# An antibody Fv against Clostridium RecU

The target was the Holliday junction resolvase RecU from Clostridium, possibly a single domain of it, and the binder was an antibody Fv. All structures and binding outcomes here came from computation, and none was measured.

Target sequence: MQNQGKKFEQDFYNSFLSSHKKVFIYRLRDSSSAWNIGEKGRFTISNMCDFIAFYKKLLLLELKSFRGKSCPFTNIKKHQVVEMYNSQKNCDDVKAFFIFNFRDLKETYAVNINYIYNIYTERTRKSVSLNFCKENGTLIGQEIKRTRYSYNLKKFLEDIA

Starting design: VH: QVKLVESGGGVVQPGRSLRLSCEASGFTVSDHPMHWVRQAPGKGLEWVAVIPRGGSNQYYADSVKGRFTISRDNSKNTVFMQMDSLRAEDTAVYYCHRKYEDFDYKGDYWGQGTLVTVSS VL: DIQMTQSPSTLSASVGDRVTITCRASQFIDDELAWYQQKPGKAPKLLIYKASSLESGVPSRFSGSGSETHFTLTISSLQPDDVATYYCQELKELPYTFGQGTKVEIK

A model of the two together, with the target as the first chain:
């Protein structure tokens, strides 16, 4: 049985790919490659985000799917926040977003890394709430088609332009 | 210096329409959520609507939902509120408000307000 | 929706008195509460954000306290310039609800 986070990622991927003629999206797999360093264990290399994509700009996308009205920062990797932020900061043609999927509420938002970085590093909050996403993000419409979701990326792609 | 200037208030009959404007200067209006707050004569403050910085969806108080529409025109750096099917209880001073944000604090700003009177 | 209950509705005190205004939320709102001052014919002015943080330029005689559902605004020594109506507002979730206001007067 496929987990709900993987379902969200696949549905988002398919929706993005079909959203416009001039798009690109590629899933970055977390490396399961590990080095055995003797008997002390292994370490895993983690990617900065789930997807790289293109529509007019290079997009760095991290997807989070969860239940309830907030995503705790314990579910968000610090290195991803920092690396995505620095990538956007250092290049005008790079945009980075977290995509928050509130599963039981059936609401999805794209939030620019700048706003996540500020509340993550300044410790003004301990989670990314639904209300924060409503004020600071772009609503991504969703529609169930049989057993899967289709995501409407029109407004998200327009905001990038 | 941040400044918000409302306009478009006036006297109208019930059932008619009115469009309010909030012209912003000193900042880019699409960089902040923008709110409307109203105050009926002699009464308290009531939150009315917000257009988020993304602009993809708008949120309204139940008392105005379906009748009022908040929007913005980035080329004019202006937020609007289209008020349709006006009722006597919509009589108020309407304020444009750029609410403080705790993660990138840049202040809290209100316009001077514009009066809307709905009467026969 | 979150209801905000503010008390008292009207408060009369002498110059120099300590004044306390309370605001209660119908639901848990953490520290996501603001206090505003409004003088007749003027727009509201932010005094306190995040329940207890003093806005720049606001006199230090103003302070805010509380969390979760019970909040207070305190004026340690009432001044004539403090005659106004005071409002709390929750900022936890849309719609952002105001209290009904407290009018502060000098005896």
């Amino acid at each position: 049985m496929q987990n709900q986070g993987k379902k969200f990622e696949q549905d988002f991927y398919n929706s993005f790919l079909s959203s416009h003629k001039k798009v690109f999206i590629y899933r970055l797999r977390d490396s399961s490659s590990a080095w055995n360093i003797g008997e002390k264990g292994r370490f895993t290399i983690s990617n900065m985000c789930d997807f790289i994509a293109f529509y007019k700009k290079l997009l760095l996308l991290e997807l989070k799917s969860f239940r309830g009205k907030s995503c705790p920062f314990t579910n968000i990797k610090k290195h991803q926040v920092v690396e995505m932020y620095n990538s956007q900061k250092n290049c005008d043609d790079v945009k980075a977003f977290f995509i928050f999927n509130f599963r039981d509420l059936k609401e999805t938002y794209a939030v620019n890394i700048n706003y996540i970085y500020n509340i993550y590093t300044e410790r003004t909050r301990k989670s990314v709430s639904l209300n924060f996403c409503k004020e600071n993000g772009t609503l991504i419409g969703q529609e169930i088609k049989r057993t899967r979701y289709s995501y409407n990326l029109k407004k998200f792609l327009e905001d990038i332009a | 210096q941040v400044k918000l200037v409302e306009s478009g208030g006036g006297v109208v009959q019930p059932g008619r329409s009115l469009r309010l404007s909030c012209e912003a200067s000193g900042f880019t209006v699409s960089d902040h959520p923008m709110h409307w707050v109203r105050q009926a004569p002699g009464k308290g403050l009531e939150w009315v609507a917000v257009i988020p910085r993304g602009g993809s969806n708008q949120y309204y108080a139940d008392s105005v939902k379906g009748r009022f529409t908040i929007s913005r025109d980035n080329s004019k750096n202006t937020v609007f509120m289209q008020m349709d099917s006006l009722r006597a209880e919509d009589t108020a001073v309407y304020y444009c408000h750029r609410k403080y944000e705790d993660f990138d604090y840049k202040g809290d700003y209100w316009g001077q307000g514009t009066l809307v009177t709905v009467s026969s | 929706d979150i209801q905000m209950t503010q008390s008292p509705s009207t408060l009369s005190a002498s110059v120099g008195d300590r004044v306390t205004i309370t605001c209660r939320a119908s639901q848990f709102i953490d520290d996501e509460l603001a206090w505003y001052q409004q003088k007749p014919g003027k727009a509201p002015k932010l005094l306190i954000y995040k329940a207890s943080s003093l806005e720049s330029g606001v006199p230090s005689r103003f302070s805010g306290s509380g969390s979760e559902t019970h909040f207070t605004l305190t004026i340690s020594s009432l001044q004539p310039d403090d005659v106004a109506t005071y409002y709390c507002q929750e900022l936890k979730e849309l719609p952002y609800t105001f209290g009904q206001g407290t009018k502060v007067e000098i005896k």

Numbering runs sequentially along each chain, without an antibody numbering scheme. Antibody residues are marked VH or VL, and unmarked residues belong to RecU.

The starting Fv sat over a helical stretch from Asn131 to Asn136. There, Glu135 formed a salt bridge with VH Lys99, hydrogen-bonded to VH His35 and VL Tyr96, and rested against VH Pro33 and VH Pro52. CDR-H3 reached the neighboring helix at Asn118 and Ile119, while CDR-H2 extended toward Leu139 and Lys155. Further salt bridges joined VH Asp102 to Arg125 and VL Glu93 to Lys69.

Each mutant was built on the best design up to that point, called the parent, and compared with it.

## The loops surrounding RecU Glu135

The first mutant combined VH p.Gly54Glu/p.Glu101Leu with VL p.Leu91Val/p.Glu93Val. VH Gly54, VH Glu101 and VL Leu91 had only grazed Asp159, Asn136 and Asn131, respectively, whereas VL Glu93 had paired with Lys69. Predicted affinity fell sharply. VH Glu54 reached Tyr115, but the Lys69 salt bridge disappeared, as did the contact between VH Pro52 and Lys134. Losing the charge pair may have contributed, although no mutation was tested separately.

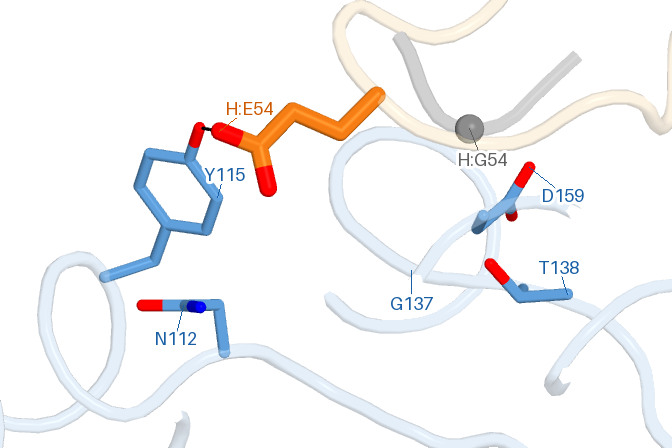
VH p.Gly54Glu near Tyr115, Thr138 and Asp159, with the old side chain in gray, the new one in orange and target residues in blue. Dashes in these pictures mark polar contacts in a single prediction; some don't hold up in repeat predictions, and the text doesn't count them.

VH p.Pro52Met replaced a CDR-H2 proline that lay against Lys134 and Glu135. It was predicted to diminish binding greatly, and the complex could not be modelled reliably. A long, flexible methionine probably suited this close approach to the helix less well than a compact ring.

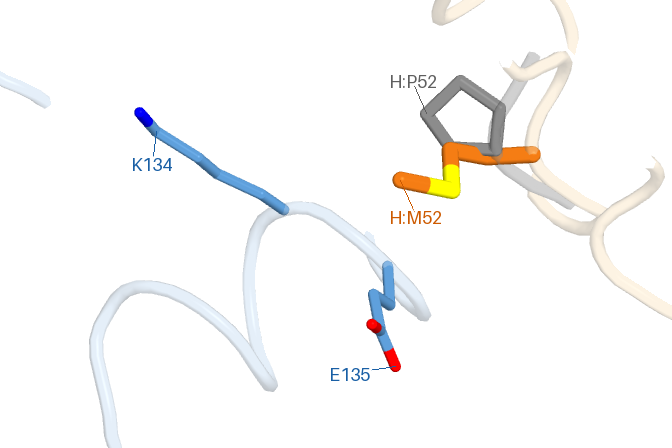
VH p.Pro52Met beside Lys134 and Glu135.

VH p.Pro33His/p.His35Asn/p.Arg53Tyr/p.Phe103His involved all three heavy-chain CDRs. VH Pro33 and VH His35 had met Glu135, VH Arg53 had touched Tyr115 and hydrogen-bonded to Asn136 and the Glu135 backbone, and VH Phe103 had lain against Asn118, Ile119 and Phe132. The set was predicted to be strongly deleterious. No dependable binding geometry emerged, perhaps because several partners of Glu135 changed at once.

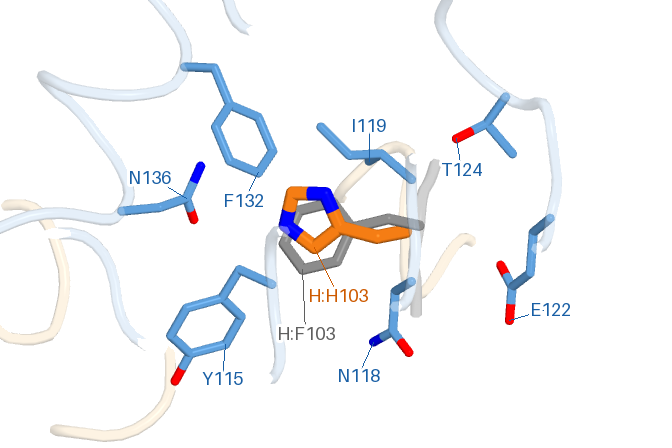
VH p.Phe103His overlaid on the parent's pose, near Asn118, Ile119 and Phe132.

VH p.Lys99Glu reversed the charge of the CDR-H3 residue that paired with Glu135. This was expected to hurt binding badly, and the Fv's placement became uncertain. The likely cause was that an attraction had turned into repulsion between two carboxylates.

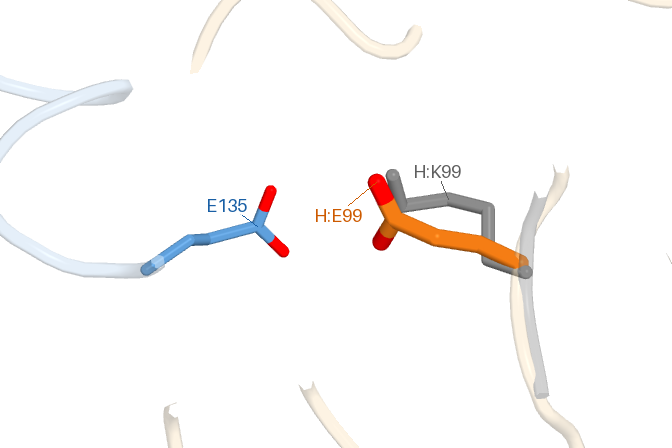
VH p.Lys99Glu overlaid on the parent's pose, next to Glu135.

## The CDR-H3 tip and the CDR-H2 flank

VH p.Phe103Tyr added a hydroxyl to the ring that touched Asn118, Ile119 and Phe132. The mutation was predicted to be neutral and was not retained. The tyrosine kept Asn118 and Ile119 but exchanged Phe132 for Glu122 and Arg125, apparently an even trade.

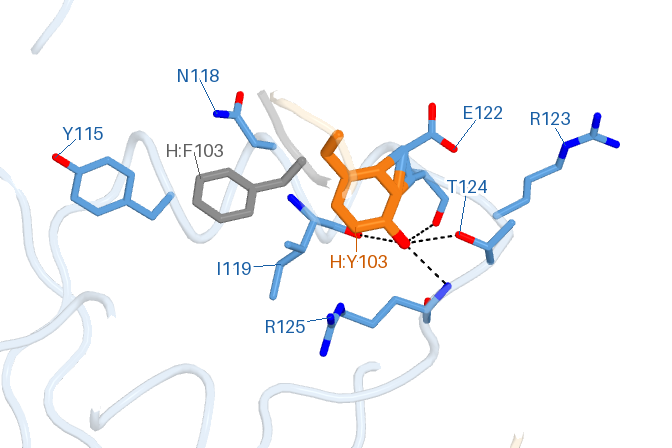
VH p.Phe103Tyr among Asn118, Ile119, Glu122 and Arg125.

In VH p.Gly55Gln/p.Tyr59Thr, the glycine had made no lasting contact with RecU, while the tyrosine had leaned on Lys134. Predicted affinity fell. Neither new side chain engaged the target, and VH Pro52 also lost Lys134. An aromatic ring can cover the aliphatic stem of a lysine, and threonine was probably too short to do so, though the glutamine may have shared the blame.

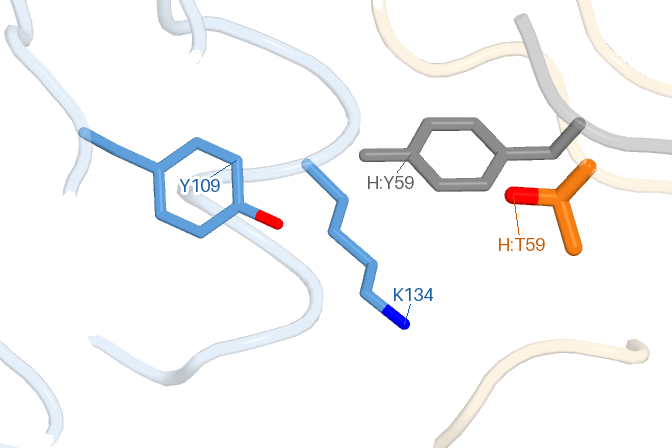
VH p.Tyr59Thr near Tyr109 and Lys134.

VH p.Gly55Thr changed the same non-contacting glycine on its own. Predicted binding stayed about level, so the parent was kept. The threonine hydrogen-bonded to Asp159 and, through a backbone interaction, to Lys155. Such peripheral bonds may do little more than replace bonds to water.

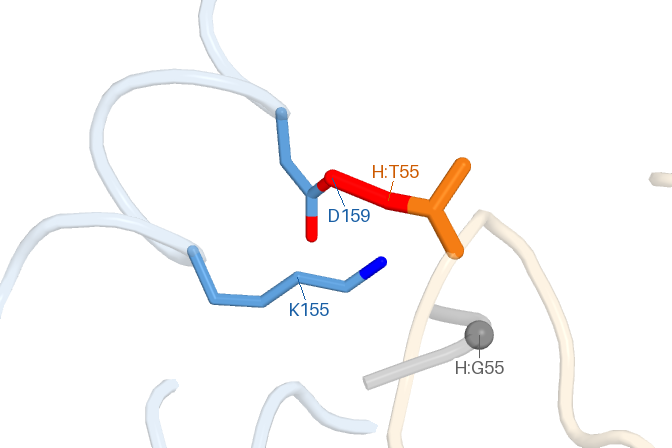
VH p.Gly55Thr beside Lys155 and Asp159.

VH p.Tyr59Asp/p.Phe103Ile removed two aromatic rings, one from Lys134 and the other from the Asn118, Ile119 and Phe132 patch. The pair was predicted to diminish binding severely. With no trustworthy model of the complex, the cause remained open, but this was another loss that coincided with replacing VH Tyr59.

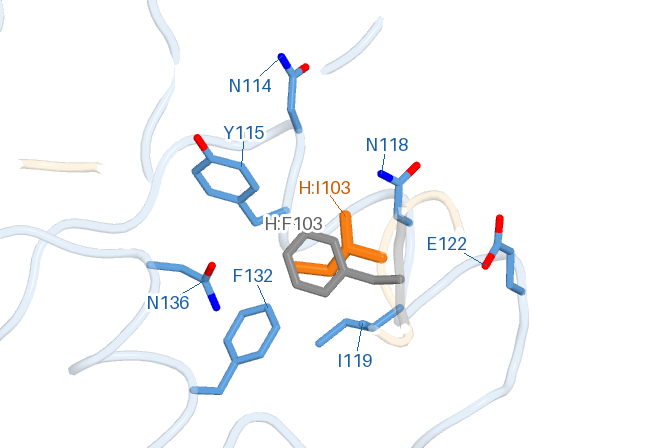
VH p.Phe103Ile near Asn118, Ile119 and Phe132.

VH p.Phe103Trp enlarged the ring facing Asn118, Ile119 and Phe132. It was predicted to boost binding, and this mutant became the parent. The indole preserved those contacts and added Tyr115. Broader coverage of the helix plausibly helped in this loop setting, though that did not make a large ring a requirement.

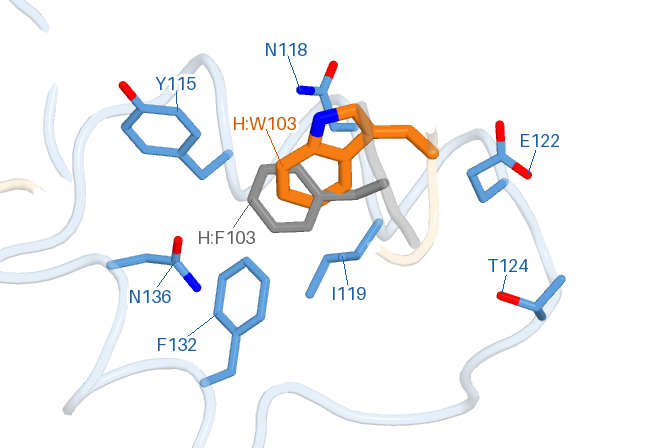
VH p.Phe103Trp among Tyr115, Asn118, Ile119 and Phe132.

## Where CDR-H2, CDR-H3 and CDR-L3 met the helices

VH p.Gly54Pro/p.Lys99Arg altered a glycine that brushed Thr138 and Asp159, together with the lysine paired to Glu135. Predicted affinity rose, and both mutations were carried forward. VH Pro54 settled against Asn136 and Gly137, and VH Arg99 maintained the salt bridge. VH Asp102 gained a hydrogen bond to Thr124, while VH Trp103 lost Tyr115. Proline may have stiffened the loop, and arginine may have held the carboxylate better, but their effects were not separated.

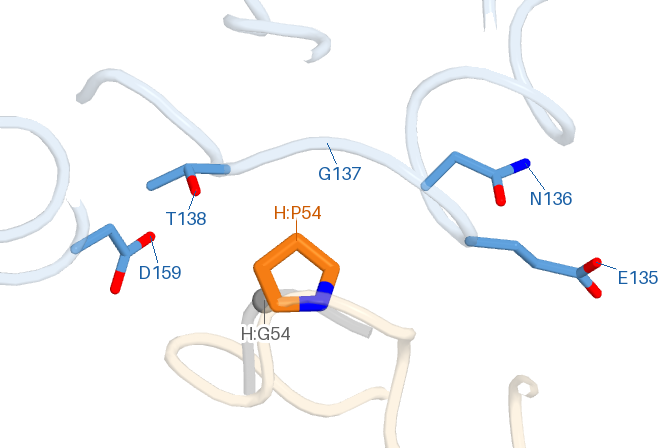
VH p.Gly54Pro near Asn136, Gly137, Thr138 and Asp159.

VH p.Glu101Gly was then paired with VL p.Tyr96Val. The glutamate had sat near the similarly charged Glu135, and the tyrosine had both contacted and hydrogen-bonded to Asn131 and Glu135. The combination was expected to hurt binding. VH Gly101 stayed clear of the target, VL Val96 only skimmed Asn131, and the bond from VH Asp102 to Thr124 vanished. Losing the tyrosine's ring and hydroxyl probably outweighed any relief of repulsion.

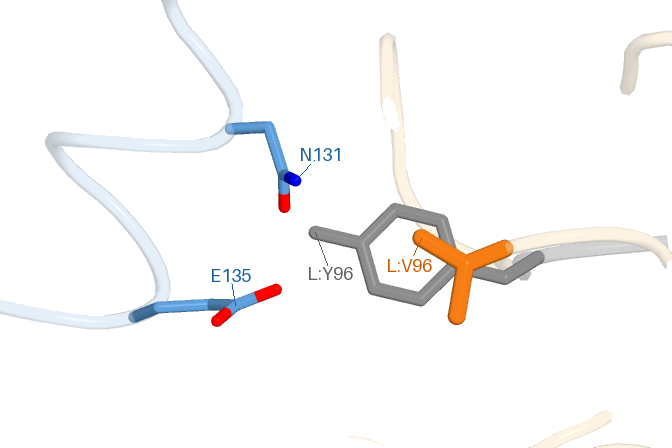
VL p.Tyr96Val beside Asn131 and Glu135.

Another mutant joined VH p.Arg53Pro/p.Glu101Gly/p.Trp103Asp to VL p.Lys92Arg. VH Arg53 had touched Tyr115 and bonded to Glu135 and Asn136, and VH Glu101 had lain near Glu135. VH Trp103 had by now been covering Ile119, Glu122, Arg125 and Phe132, while VL Lys92 had scarcely reached Asn131. The set was predicted to be beneficial and became the parent.

VH Pro53 kept Tyr115 and Asn136 without the hydrogen bonds, and VH Gly101 removed an acid from beside Glu135. VH Asp103 touched Asn118 but sat near the acidic Glu122, and VL Arg92 made a backbone hydrogen bond with Asn131. Elsewhere, VH Asp31 gained Tyr115, VH Pro52 gained Asn136 and VH Pro54 gained Asp159, while VH Pro52 and VL Leu94 lost Lys134 and VH Asp102 lost its Thr124 bond. A more rigid CDR-H2 and reduced repulsion at Glu135 might have offset the missing indole, but no single mutation could be credited.

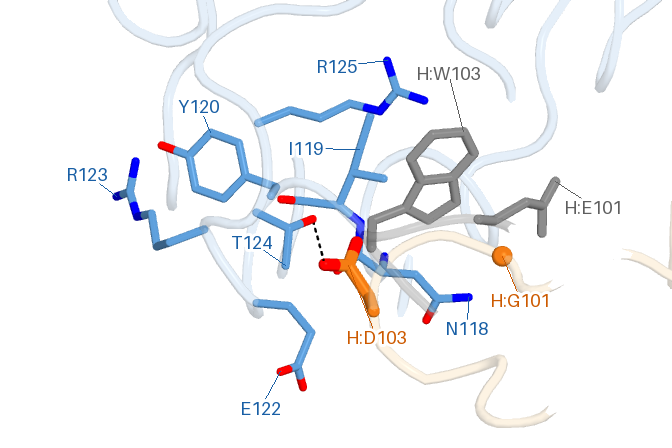
VH p.Glu101Gly/p.Trp103Asp near Asn118, Ile119, Glu122 and Arg125.

VH p.Pro53Thr/p.Arg99Pro/p.Asp103Glu/p.Tyr105Leu followed. VH Pro53 had rested on Tyr115 and Asn136, VH Arg99 had paired with Glu135 despite lying near the positive Arg125, VH Asp103 had touched Asn118, and VH Tyr105 had made no consistent contact. Predicted affinity dropped steeply, and no credible pose was found. Removing the positive partner of Glu135 was a likely contributor, consistent with the earlier charge reversal.

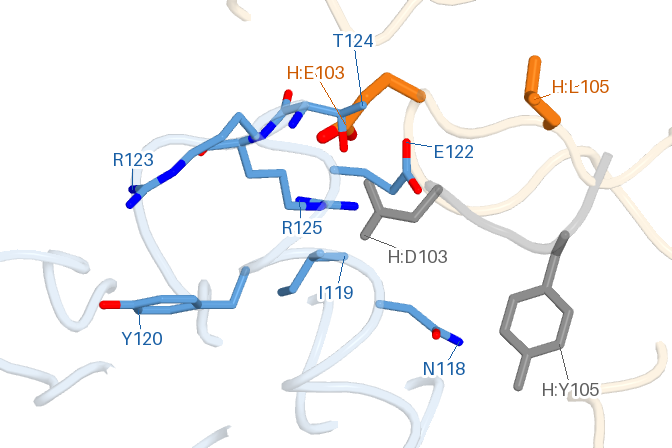
VH p.Asp103Glu/p.Tyr105Leu overlaid on the parent's pose, near Asn118, Glu122 and Arg125.

## CDR-H1, CDR-L1 and the edge of CDR-H3

VH p.Asp103Ser took the charge off the residue that touched Asn118 near Glu122. It was predicted to be neutral and was not adopted. Serine still met Asn118, suggesting that the aspartate's charge mattered little either way.

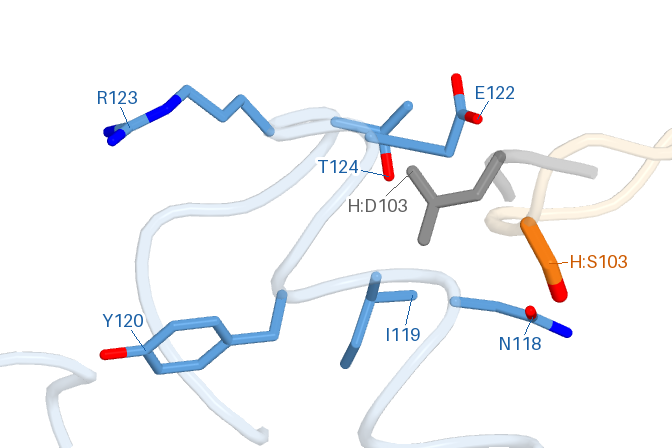
VH p.Asp103Ser near Asn118 and Glu122.

VH p.Asp31Leu/p.Pro33Tyr changed CDR-H1, where the aspartate had a backbone hydrogen bond with Tyr115 and the proline abutted Glu135. This was expected to hurt binding greatly, and the model gave no reliable docking. Tyrosine may have crowded Glu135, as histidine might have earlier, but neither replacement of VH Pro33 was tested alone.

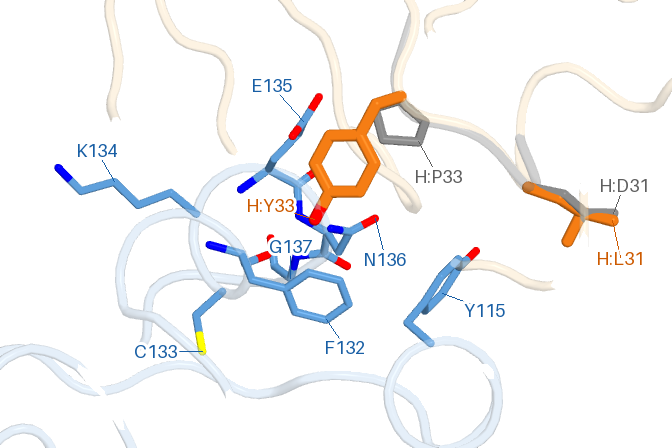
VH p.Asp31Leu/p.Pro33Tyr overlaid on the parent's pose, near Tyr115 and Glu135.

VL p.Glu32Tyr replaced a CDR-L1 glutamate that formed a salt bridge with Arg125. Predicted affinity hardly moved, and the parent stood. The ring lay against Arg125, VH Asp102 and VH Asp103 reached Phe132, and VH Tyr105 met Thr124, while VL Leu94 lost Glu135. The new packing apparently made up for the lost charge pair.

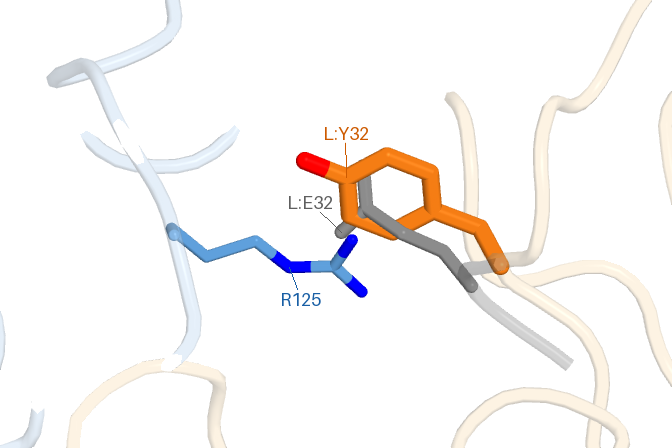
VL p.Glu32Tyr beside Arg125.

VH p.Tyr105Leu, now alone, altered a CDR-H3 residue with no persistent target contact. It was predicted to leave binding essentially unchanged and was not kept. Leucine did not engage RecU either, so the earlier loss in combination probably arose from the accompanying mutations.

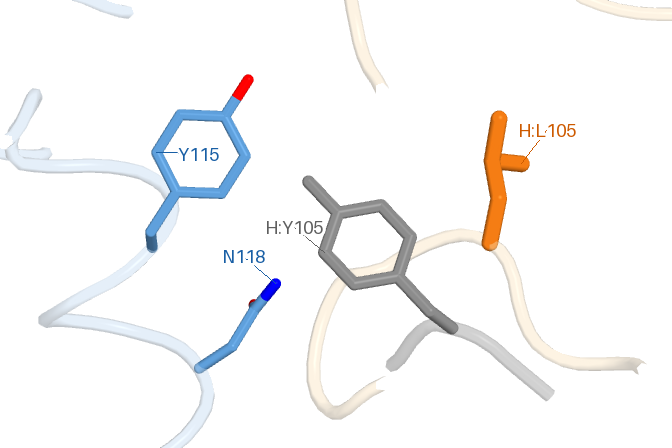
VH p.Tyr105Leu with Tyr115 and Asn118.

## The resulting interface and what RecU favored

The best design carried VH p.Arg53Pro/p.Gly54Pro/p.Lys99Arg/p.Glu101Gly/p.Phe103Asp and VL p.Lys92Arg. It was predicted to bind far better than the starting Fv, with a confidently modelled interface.

Final design: VH: QVKLVESGGGVVQPGRSLRLSCEASGFTVSDHPMHWVRQAPGKGLEWVAVIPPPGSNQYYADSVKGRFTISRDNSKNTVFMQMDSLRAEDTAVYYCHRRYGDDDYKGDYWGQGTLVTVSS VL: DIQMTQSPSTLSASVGDRVTITCRASQFIDDELAWYQQKPGKAPKLLIYKASSLESGVPSRFSGSGSETHFTLTISSLQPDDVATYYCQELRELPYTFGQGTKVEIK

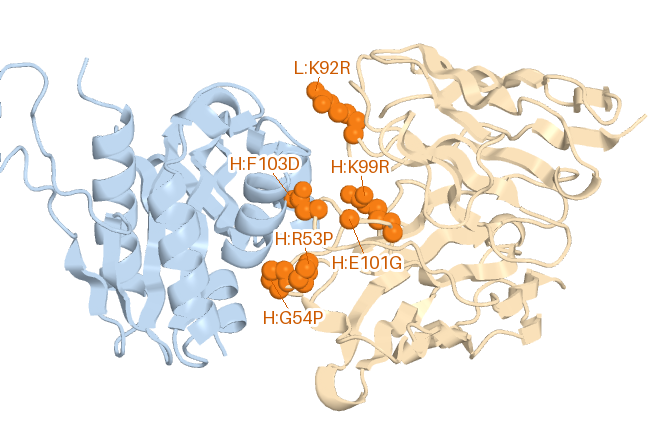
The final complex, with RecU in pale blue, the Fv in pale orange and side chains that differ from the start as orange spheres.

The predictions favored a binder organized around Glu135, with lysine or arginine at VH 99, hydrogen-bonding side chains at VH His35 and VL Tyr96, and compact prolines at VH 33 and VH 52. They also favored an aromatic ring at VH 59 against Lys134. Prolines at VH 53 and VH 54, covering Tyr115, Asn136 and Gly137, and glycine at VH 101 belonged to the best design, though each arrived with other mutations.

Around this core, acids at VH 102 and VL 93 paired with Arg125 and Lys69, and VL 32 accepted either glutamate or tyrosine against Arg125. VH 103 depended on context: tryptophan helped in the starting loop, while aspartate or serine sufficed in the remodelled one. Threonine at VH 55 and leucine at VH 105 offered no predicted gain.

The predictions argued most directly against an acid at VH 99 and methionine at VH 52. On the weaker evidence of combined mutants, they also disfavored bulk at VH 33, loss of the VL Glu93 charge, and removal of the tyrosines at VH 59 and VL 96.